# Reshaping a nanobody loop by loop against a bacterial transcriptional regulator

The target is a winged helix-turn-helix transcriptional regulator from bacteria.

Target sequence: MVEQSAHLDAVFHALSDPTRRAMLGHLAERERTIGELATPFRMTLAGASKHVRVLERAGLVTRMIRGRTHLCRLQAERLAEADAWLRHYERFWNNSLDILEDLLREDDRKETETKEG

Starting nanobody, numbered sequentially along the chain: QVQLQESGGGLVQPGGSLRLSCAASGRTFSFNAMGWFRQAPGKGREFVASIIVLFDAIDYTDSVKGRFTISRDNAKNTMYLQMNNLKPEDTATYYCARGDSVLGPRRPENYDHWGQGTQVTVSS

Folding the sequences together gives this model.
């Protein structure tokens, strides 16, 4: 319970920045170096590295080392956990509407039975 | 289960425009890849455009860049493809698709739900 909350906090913190979300979009297409991630945003390597570290702490990005090259890769598992959490909230709202609909249908039935009985 | 329905196809002259719509049933969050693909007779499905709303990530195949625009209306749970300056080479059945994962949005095998398709025909 506490561990799940801490992981969700890190994921939502990482996703709260539009630059980090755009970086994830680039990584959805393919693995990229930090330099490749920095270029579209015209930021320094240090700036991009700071964003990547936030993504790594959230578990949304991992690094692969191939020779001297560090490639960043998107890890979708933690993103799926955040999505599942949000869908749980949506399901709760939908269930409340279904309950209200059922109550309205029963009210109509009771009214009909009273007139007949 | 998600159901997708395309509309807006038709017959148009070269240089014309069409707007395709892809309506999805049920509520979704913006954690999915959505895409447009097309298939001409005797060919495989070709990537046209994709969107991942959460990432503000939009991609196009080279032959449609500058002519086609993908967008999504989250309130209506509907994705659009605005197609301008249409060419005979754009003639195909157009499909919308949704992936459960955001990975590899150019690859049709990464999409889990497909519409039935809408025909676009560009001829003089």
């Amino acid at each position: 319970m506490v561990e799940q909350s801490a992981h969700l906090d890190a994921v939502f913190h990482a996703l709260s920045d539009p630059t980090r979300r755009a970086m994830l979009g680039h990584l959805a297409e393919r693995e990229r170096t930090i330099g490749e991630l920095a270029t579209p945003f015209r930021m320094t390597l240090a700036g991009a590295s700071k964003h990547v570290r936030v993504l790594e702490r959230a578990g949304l990005v991992t690094r692969m080392i191939r020779g001297r090259t560090h490639l960043c890769r998107l890890q979708a598992e933690r993103l799926a956990e955040a999505d599942a959490w949000l869908r749980h909230y949506e399901r709760f709202w939908n269930n409340s509407l279904d309950i209200l609909e059922d109550l309205l249908r029963e009210d109509d039935r009771k009214e009909t039975e009273t007139k007949e009985g | 289960q998600v159901q997708l329905q395309e509309s807006g196809g038709g017959l148009v002259q070269p240089g014309g425009s069409l707007r395709l719509s892809c309506a999805a049933s049920g509520r979704t969050f913006s954690f999915n890849a959505m895409g447009w693909f097309r298939q001409a007779p005797g060919k495989g499905r070709e990537f046209v455009a994709s969107i991942i709303v959460l990432f503000d990530a939009i991609d196009y195949t080279d032959s449609v860049k500058g002519r086609f625009t993908i967008s999504r209306d989250n309130a209506k749970n509907t994705m659009y493809l605005q197609m301008n300056n249409l060419k005979p080479e754009d003639t195909a059945t157009y499909y919308c698709a949704r992936g459960d994962s955001v990975l590899g949005p150019r690859r049709p095998e990464n999409y889990d739900h497909w519409g039935q398709g809408t025909q676009v025909t560009v001829s003089s």

Every structure and every binding outcome described here is computed; nothing has been measured in a laboratory.

## Round 1: I52L

The first substitution is I52L, in the binder's second binding loop (CDR2). I52 sits at the edge of the interface, making only slight contact with the target's A28. Leucine has the same atoms as isoleucine, branched differently, so size and greasiness hardly change.

Once I52L is made, the binder is predicted to grip the target far more loosely than the incumbent does. The model no longer settles on a reliable placement for the binder. The slight contact with A28 does not explain so large a loss. I52 stays.

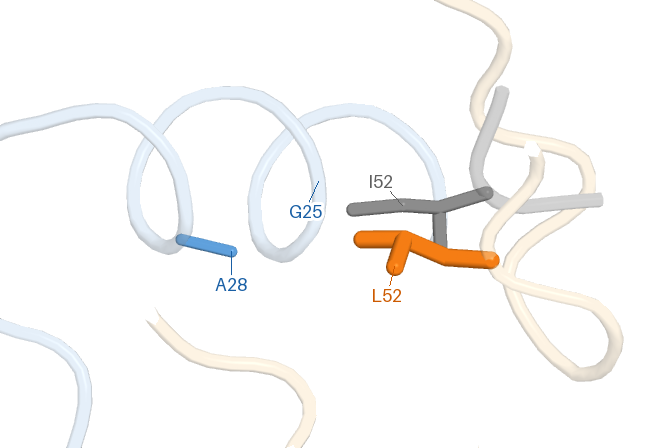
Close-up of I52L beside target residues G25 and A28, with the old side chain in gray, the new one in orange and the target in blue. Here and below, any dashes link polar atoms that lie close in one sampled model; some don't hold up in repeat predictions, and the text doesn't count them.

## Round 2: L103K

L103K falls in the third loop (CDR3). L103 rests against the target's L74, on a strand, and A76, on a helix. Both are nonpolar, and so is L103. Lysine is long too, but ends in a positive charge.

According to the structural model, L103K sharply decreases binding to the target, and the binder's placement becomes unreliable. The likely reason is that a charged side chain is a poor partner for this greasy patch. The incumbent keeps L103.

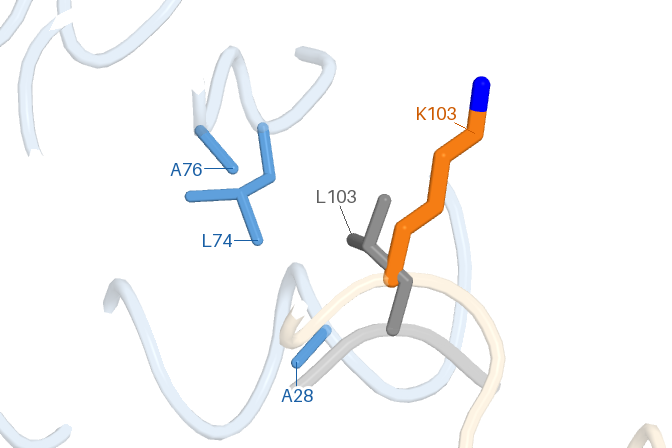
Close-up of L103K with target residues A28, L74 and A76.

## Round 3: P105L

Two positions along CDR3, P105L replaces proline with leucine. P105 has only a light contact with the target's A28. Leucine is also nonpolar, but it lacks proline's ring, which ties the side chain back to the backbone and limits how the loop can bend.

For binding to the target, P105L is predicted to be strongly detrimental. No trustworthy placement emerges. Since greasiness is kept, the loss of proline's stiffness is a plausible cause, though the contacts alone do not show it. P105 remains.

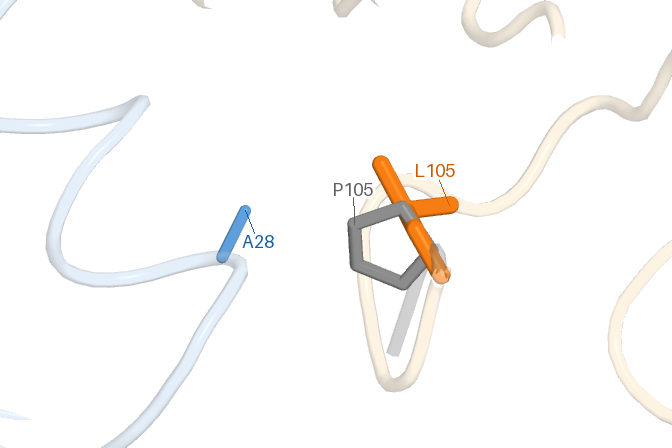
Close-up of P105L with target residue A28, the variant laid onto the earlier design's pose.

## Round 4: F29Y

F29Y is a substitution in the first loop (CDR1). F29 lies against the target's L86, R87 and E90. Tyrosine keeps the aromatic ring and adds one polar hydroxyl group.

Predicted interface score for F29Y against the target: likely far worse than that of the incumbent. The model loses its grip on where the binder sits. The added hydroxyl may be unwelcome next to L86, but that is a tentative reading of a large effect from a small change. F29 is kept.

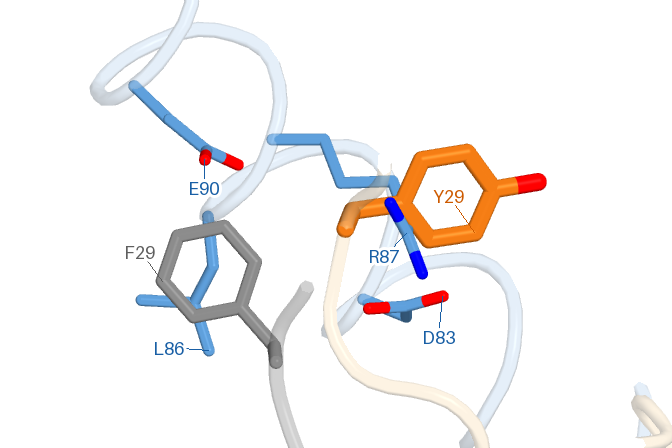
Close-up of F29Y with target residues D83, L86, R87 and E90, the variant laid onto the earlier design's pose.

## Round 5: A57Y

A57Y returns to CDR2. A57 is a small side chain that just reaches the target's G25. Tyrosine is much larger, with an aromatic ring and a hydroxyl group that can hydrogen-bond.

Once A57Y is made, the binder is expected to grip the target more tightly than the incumbent does. Y57 now lies firmly against G25, and the neighboring binder residue L54 gains contact with the target's L79. The gain probably comes from the ring covering surface that alanine is too small to reach. A57Y is carried forward.

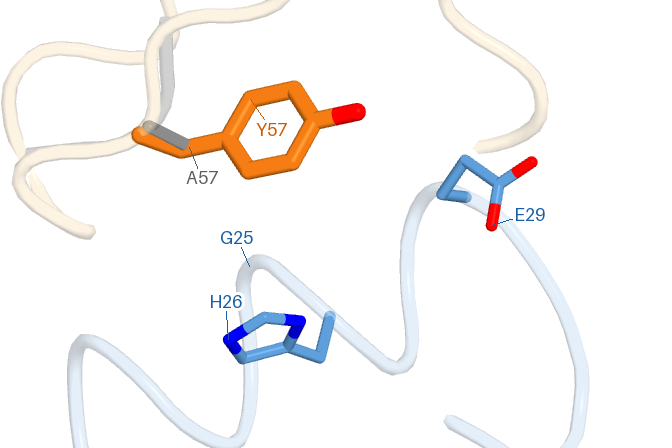
Close-up of A57Y with target residues G25, H26 and E29.

## Round 6: Y57R

The same position changes again, with Y57R. The incumbent's Y57 covers the target's G25. Arginine is also long, but it trades the aromatic ring for a flexible chain with a positive charge.

According to the structural model, Y57R greatly decreases binding to the target. The placement of the binder is no longer dependable. Length alone does not seem to be enough here; the aromatic ring itself appears to matter. Y57 stays.

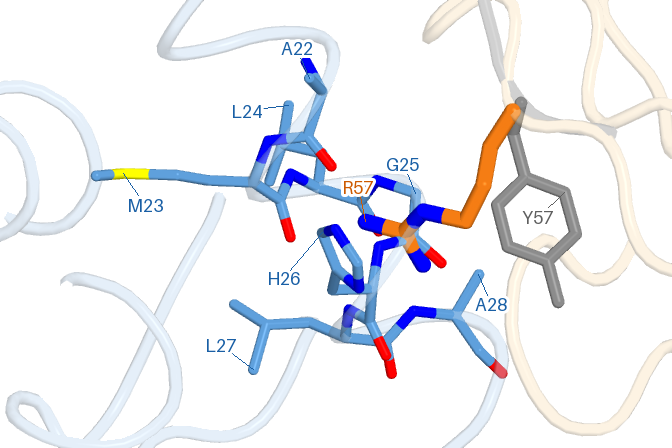
Close-up of Y57R with target residues A22, M23, L24, G25, H26, L27 and A28, the variant laid onto the earlier design's pose.

## Round 7: T28N

T28N sits in CDR1. T28 has no lasting contact with the target. Asparagine is similar in size and likewise polar and uncharged.

For binding to the target, T28N is predicted to be neutral. N28 has no lasting contact either, which fits a side chain that takes little part in the interface. With no gain to justify it, the substitution is not adopted, and T28 remains.

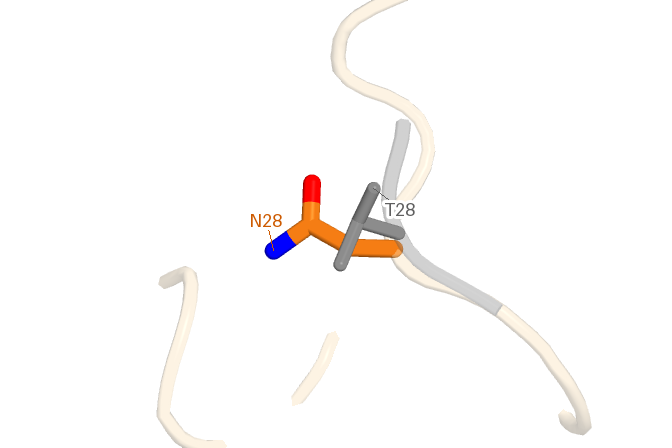
Close-up of T28N, where no target residue is close enough to be drawn.

## Round 8: D59G

D59G is in CDR2. D59 carries a negative charge and sits near the target's E29, which is also negative. Glycine has no side chain at all, so it removes the charge and whatever contact came with it.

Predicted interface score for D59G against the target: likely better than that of the incumbent. G59 itself touches nothing steadily, but other binder residues do more: Y57 hydrogen-bonds to E29, and P105 now lies against A28 and E29. Relief from the repulsion between two negative charges is the likely reason. D59G joins the incumbent.

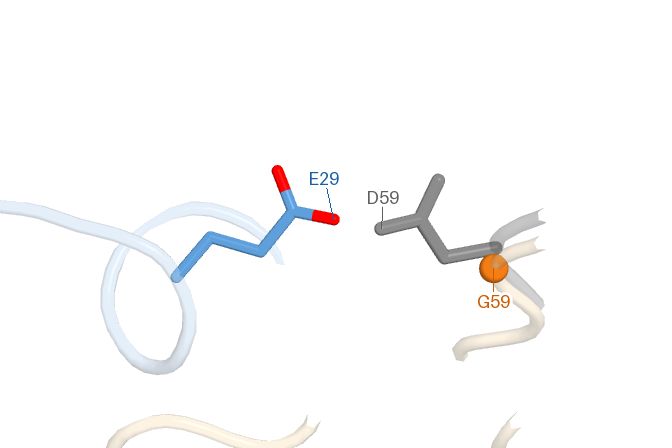
Close-up of D59G with target residue E29.

## Round 9: P105R

P105R revisits CDR3, where P105 now rests on the target's A28 and E29. Arginine brings a positive charge close to the negative E29, which on paper could attract.

Once P105R is made, the binder is predicted to grip the target far more loosely than the incumbent does, and its position becomes uncertain. Any attraction to E29 does not rescue it. As with leucine here, proline's ring is lost, and that may be what counts. P105 is retained.

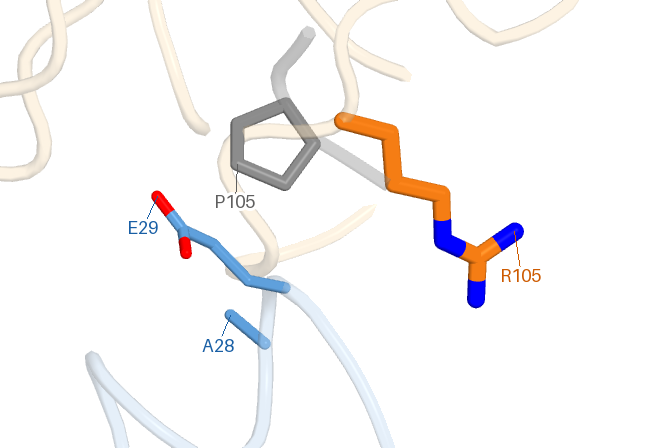
Close-up of P105R with target residues A28 and E29, the variant laid onto the earlier design's pose.

## Round 10: T28N again

T28N is tried once more, now alongside Y57 and G59. In this incumbent T28 comes just within reach of the target's R87.

According to the structural model, T28N leaves binding to the target essentially unaffected. N28 makes the same faint contact with R87. Swapping one small, uncharged polar side chain for another seems to matter little at this margin, and T28 stays.

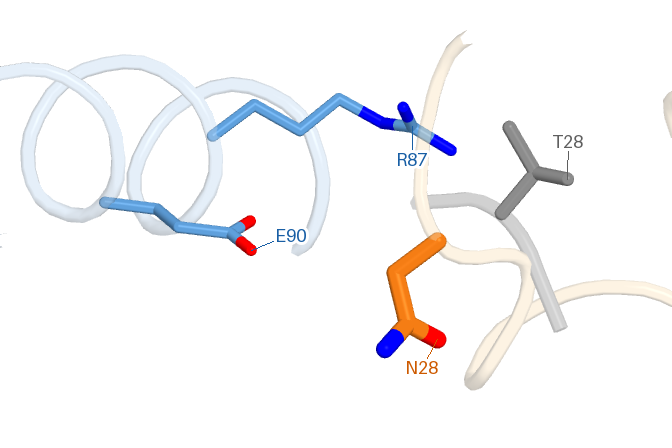
Close-up of T28N in the updated design, with target residues R87 and E90.

## Round 11: F55W

F55W enlarges an aromatic side chain in CDR2. F55 nestles among the target's L24, G25 and L79. Tryptophan is aromatic too, but bulkier.

For binding to the target, F55W is predicted to be strongly detrimental, even though the contacts look busy. W55 meets L15, R21, L24 and L79, Y57 hydrogen-bonds to H26, and F31 touches A82 while its backbone hydrogen-bonds to D83. The whole binder shifts, however, and W55 loses G25. Tryptophan may simply be too large for this site, but the contacts do not settle the matter. F55 is kept.

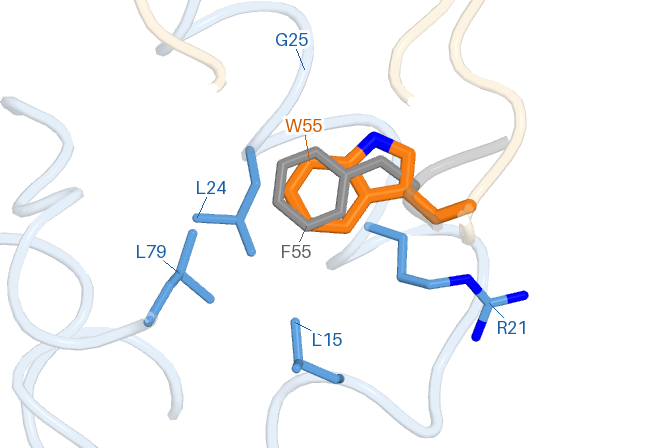
Close-up of F55W with target residues L15, R21, L24, G25 and L79, the old binder laid onto the new pose.

## Round 12: R27L

R27L is in CDR1. R27 lies along the target's R87 and E90, and its positive charge is close to that of R87. Leucine is nonpolar and uncharged.

Predicted interface score for R27L against the target: likely better than that of the incumbent. L27 makes no steady contact of its own, while Y57 adds contact with H26. The gain therefore probably comes from removing a clash of like charges rather than from anything leucine does directly. R27L is carried forward.

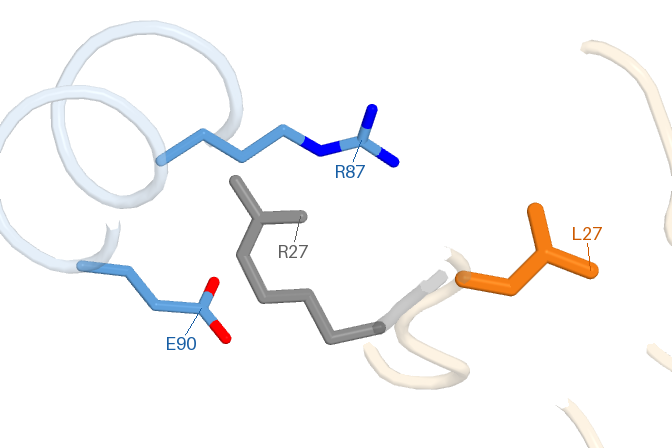
Close-up of R27L with target residues R87 and E90.

## Round 13: Y57M

Y57M tests CDR2 again. By now Y57 covers the target's G25, H26 and E29, and hydrogen-bonds to E29. Methionine is long and greasy, with neither an aromatic ring nor a hydroxyl group.

Once Y57M is made, the binder is expected to grip the target much more loosely than the incumbent does, with no dependable placement. Like arginine before it, methionine lacks the aromatic ring, which remains the simplest explanation. Y57 stays.

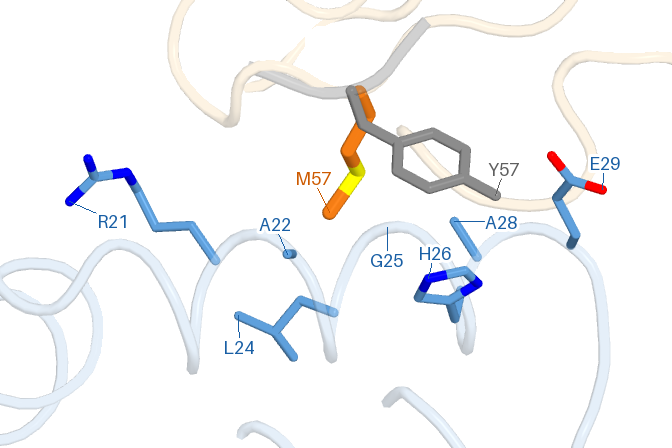
Close-up of Y57M with target residues R21, A22, L24, G25, H26, A28 and E29, the variant laid onto the earlier design's pose.

## Round 14: F55T

F55T shrinks the side chain that F55W enlarged. F55 now touches the target's L15, R21, L24, G25 and L79, a largely greasy group. Threonine is small and partly polar.

According to the structural model, F55T severely decreases binding to the target, and the binder's placement becomes unreliable. Threonine is probably too small and too polar to replace the ring among these leucines. The incumbent keeps F55.

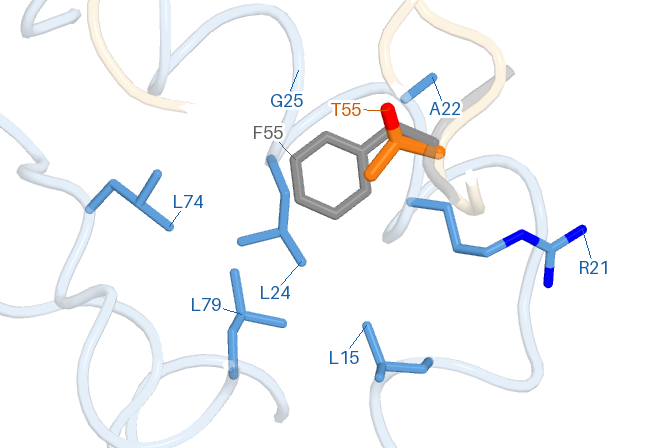
Close-up of F55T with target residues L15, R21, A22, L24, G25, L74 and L79.

## Round 15: F31W

F31W enlarges an aromatic residue in CDR1. F31 lies against the target's L79, A82, D83 and L86.

For binding to the target, F31W is predicted to be roughly neutral. W31 holds all four contacts and adds F12, yet the extra contact brings no clear gain. Both residues are large, greasy aromatics, which may be why either serves. F31 remains.

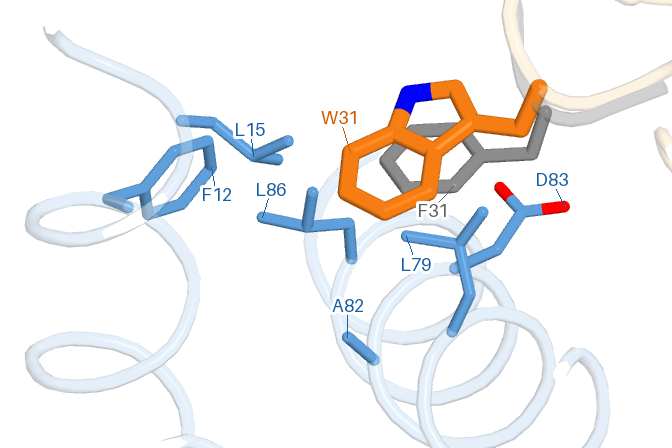
Close-up of F31W with target residues F12, L15, L79, A82, D83 and L86.

## Round 16: P105S

P105S puts a small polar residue in CDR3, where P105 rests on the target's A28 and E29.

Predicted interface score for P105S against the target: likely far worse than that of the incumbent. The model cannot place the binder reliably. Serine, like leucine and arginine, lacks proline's ring, so the stiffness explanation still fits, though it remains an inference. P105 is kept.

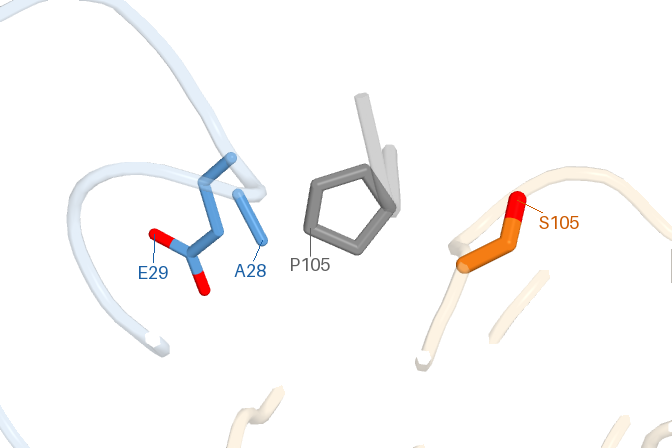
Close-up of P105S with target residues A28 and E29.

## Round 17: N32D

N32D adds a negative charge to CDR1. N32 only grazes the target's D83, itself negative, but the positive R87 is also nearby.

Once N32D is made, the binder is predicted to grip the target far more loosely than the incumbent does. D32 does form a salt bridge with R87, and the backbone of L54 gains a hydrogen bond to R21. Against that, D32 sits close to D83, and Y57 loses its contact with H26. Repulsion from D83 may outweigh the gains. N32 stays.

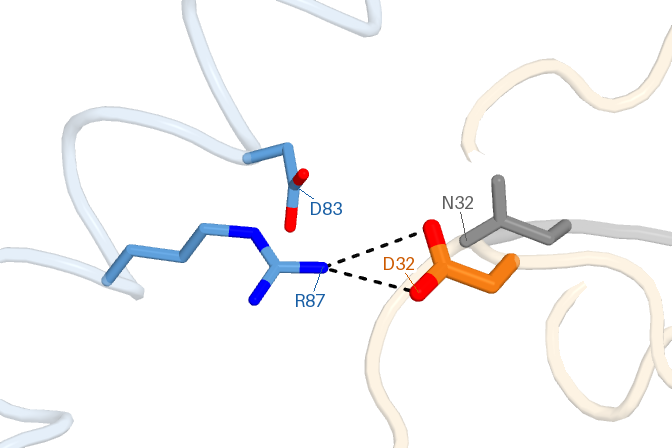
Close-up of N32D with target residues D83 and R87.

## Round 18: V102S

V102S is in CDR3. V102 lies against the target's L79, one greasy side chain on another. Serine is smaller and polar.

According to the structural model, V102S strongly decreases binding to the target, leaving no dependable placement. Losing a nonpolar partner for L79 is the likely reason. V102 remains.

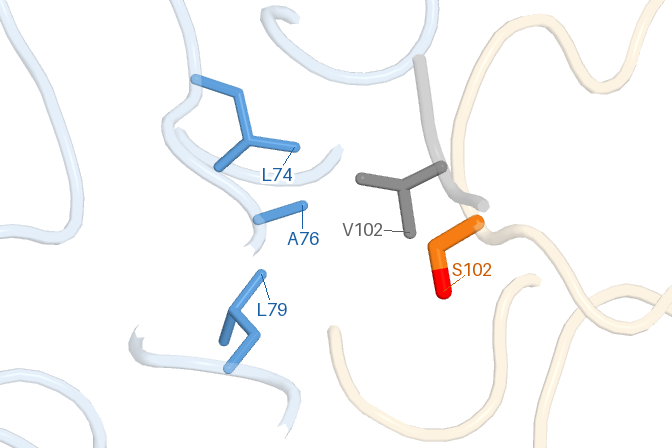
Close-up of V102S with target residues L74, A76 and L79.

## The final design

The overall best design is the starting nanobody with A57Y, D59G and R27L. It is predicted to bind far better than the start.

Final nanobody: QVQLQESGGGLVQPGGSLRLSCAASGLTFSFNAMGWFRQAPGKGREFVASIIVLFDYIGYTDSVKGRFTISRDNAKNTMYLQMNNLKPEDTATYYCARGDSVLGPRRPENYDHWGQGTQVTVSS

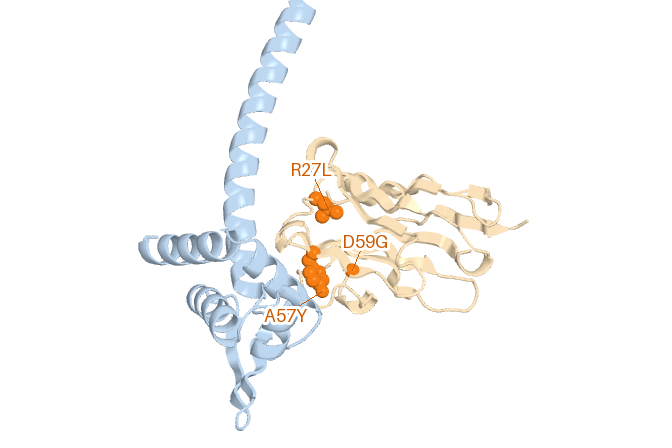
The whole final complex, with the target in pale blue, the binder in pale orange and the side chains that differ from the start as orange spheres.

## What this target wants from a binder

The predictions favor a greasy, well-fitted surface against the target's helices. F55 is central: it sits among L15, L24, G25 and L79, and neither a larger aromatic nor a small polar residue replaces it. Position 31 also wants a large aromatic, but accepts phenylalanine or tryptophan. V102 and L103 should stay nonpolar, facing L79 and the L74/A76 patch. F29 is best left as phenylalanine, although the final model shows no steady contact for it.

Position 57 favors tyrosine, which covers G25 and H26 and hydrogen-bonds to E29; alanine, arginine and methionine all fare worse. Position 105 favors proline over every alternative tried, whether greasy, charged or polar.

Charge needs care. Removing a negative charge near E29 and a positive one near R87 each helps in the predictions, while adding a negative one near D83 hurts. R106 forms a salt bridge with E29 in the final model, so it looks worth keeping, though it is never tested. R98 still sits near the like-charged R87, an untested weak point.

Position 28 tolerates a swap between small polar residues. I52 does not tolerate even leucine, for reasons the contacts leave open: a light touch on the target does not make a position safe to change.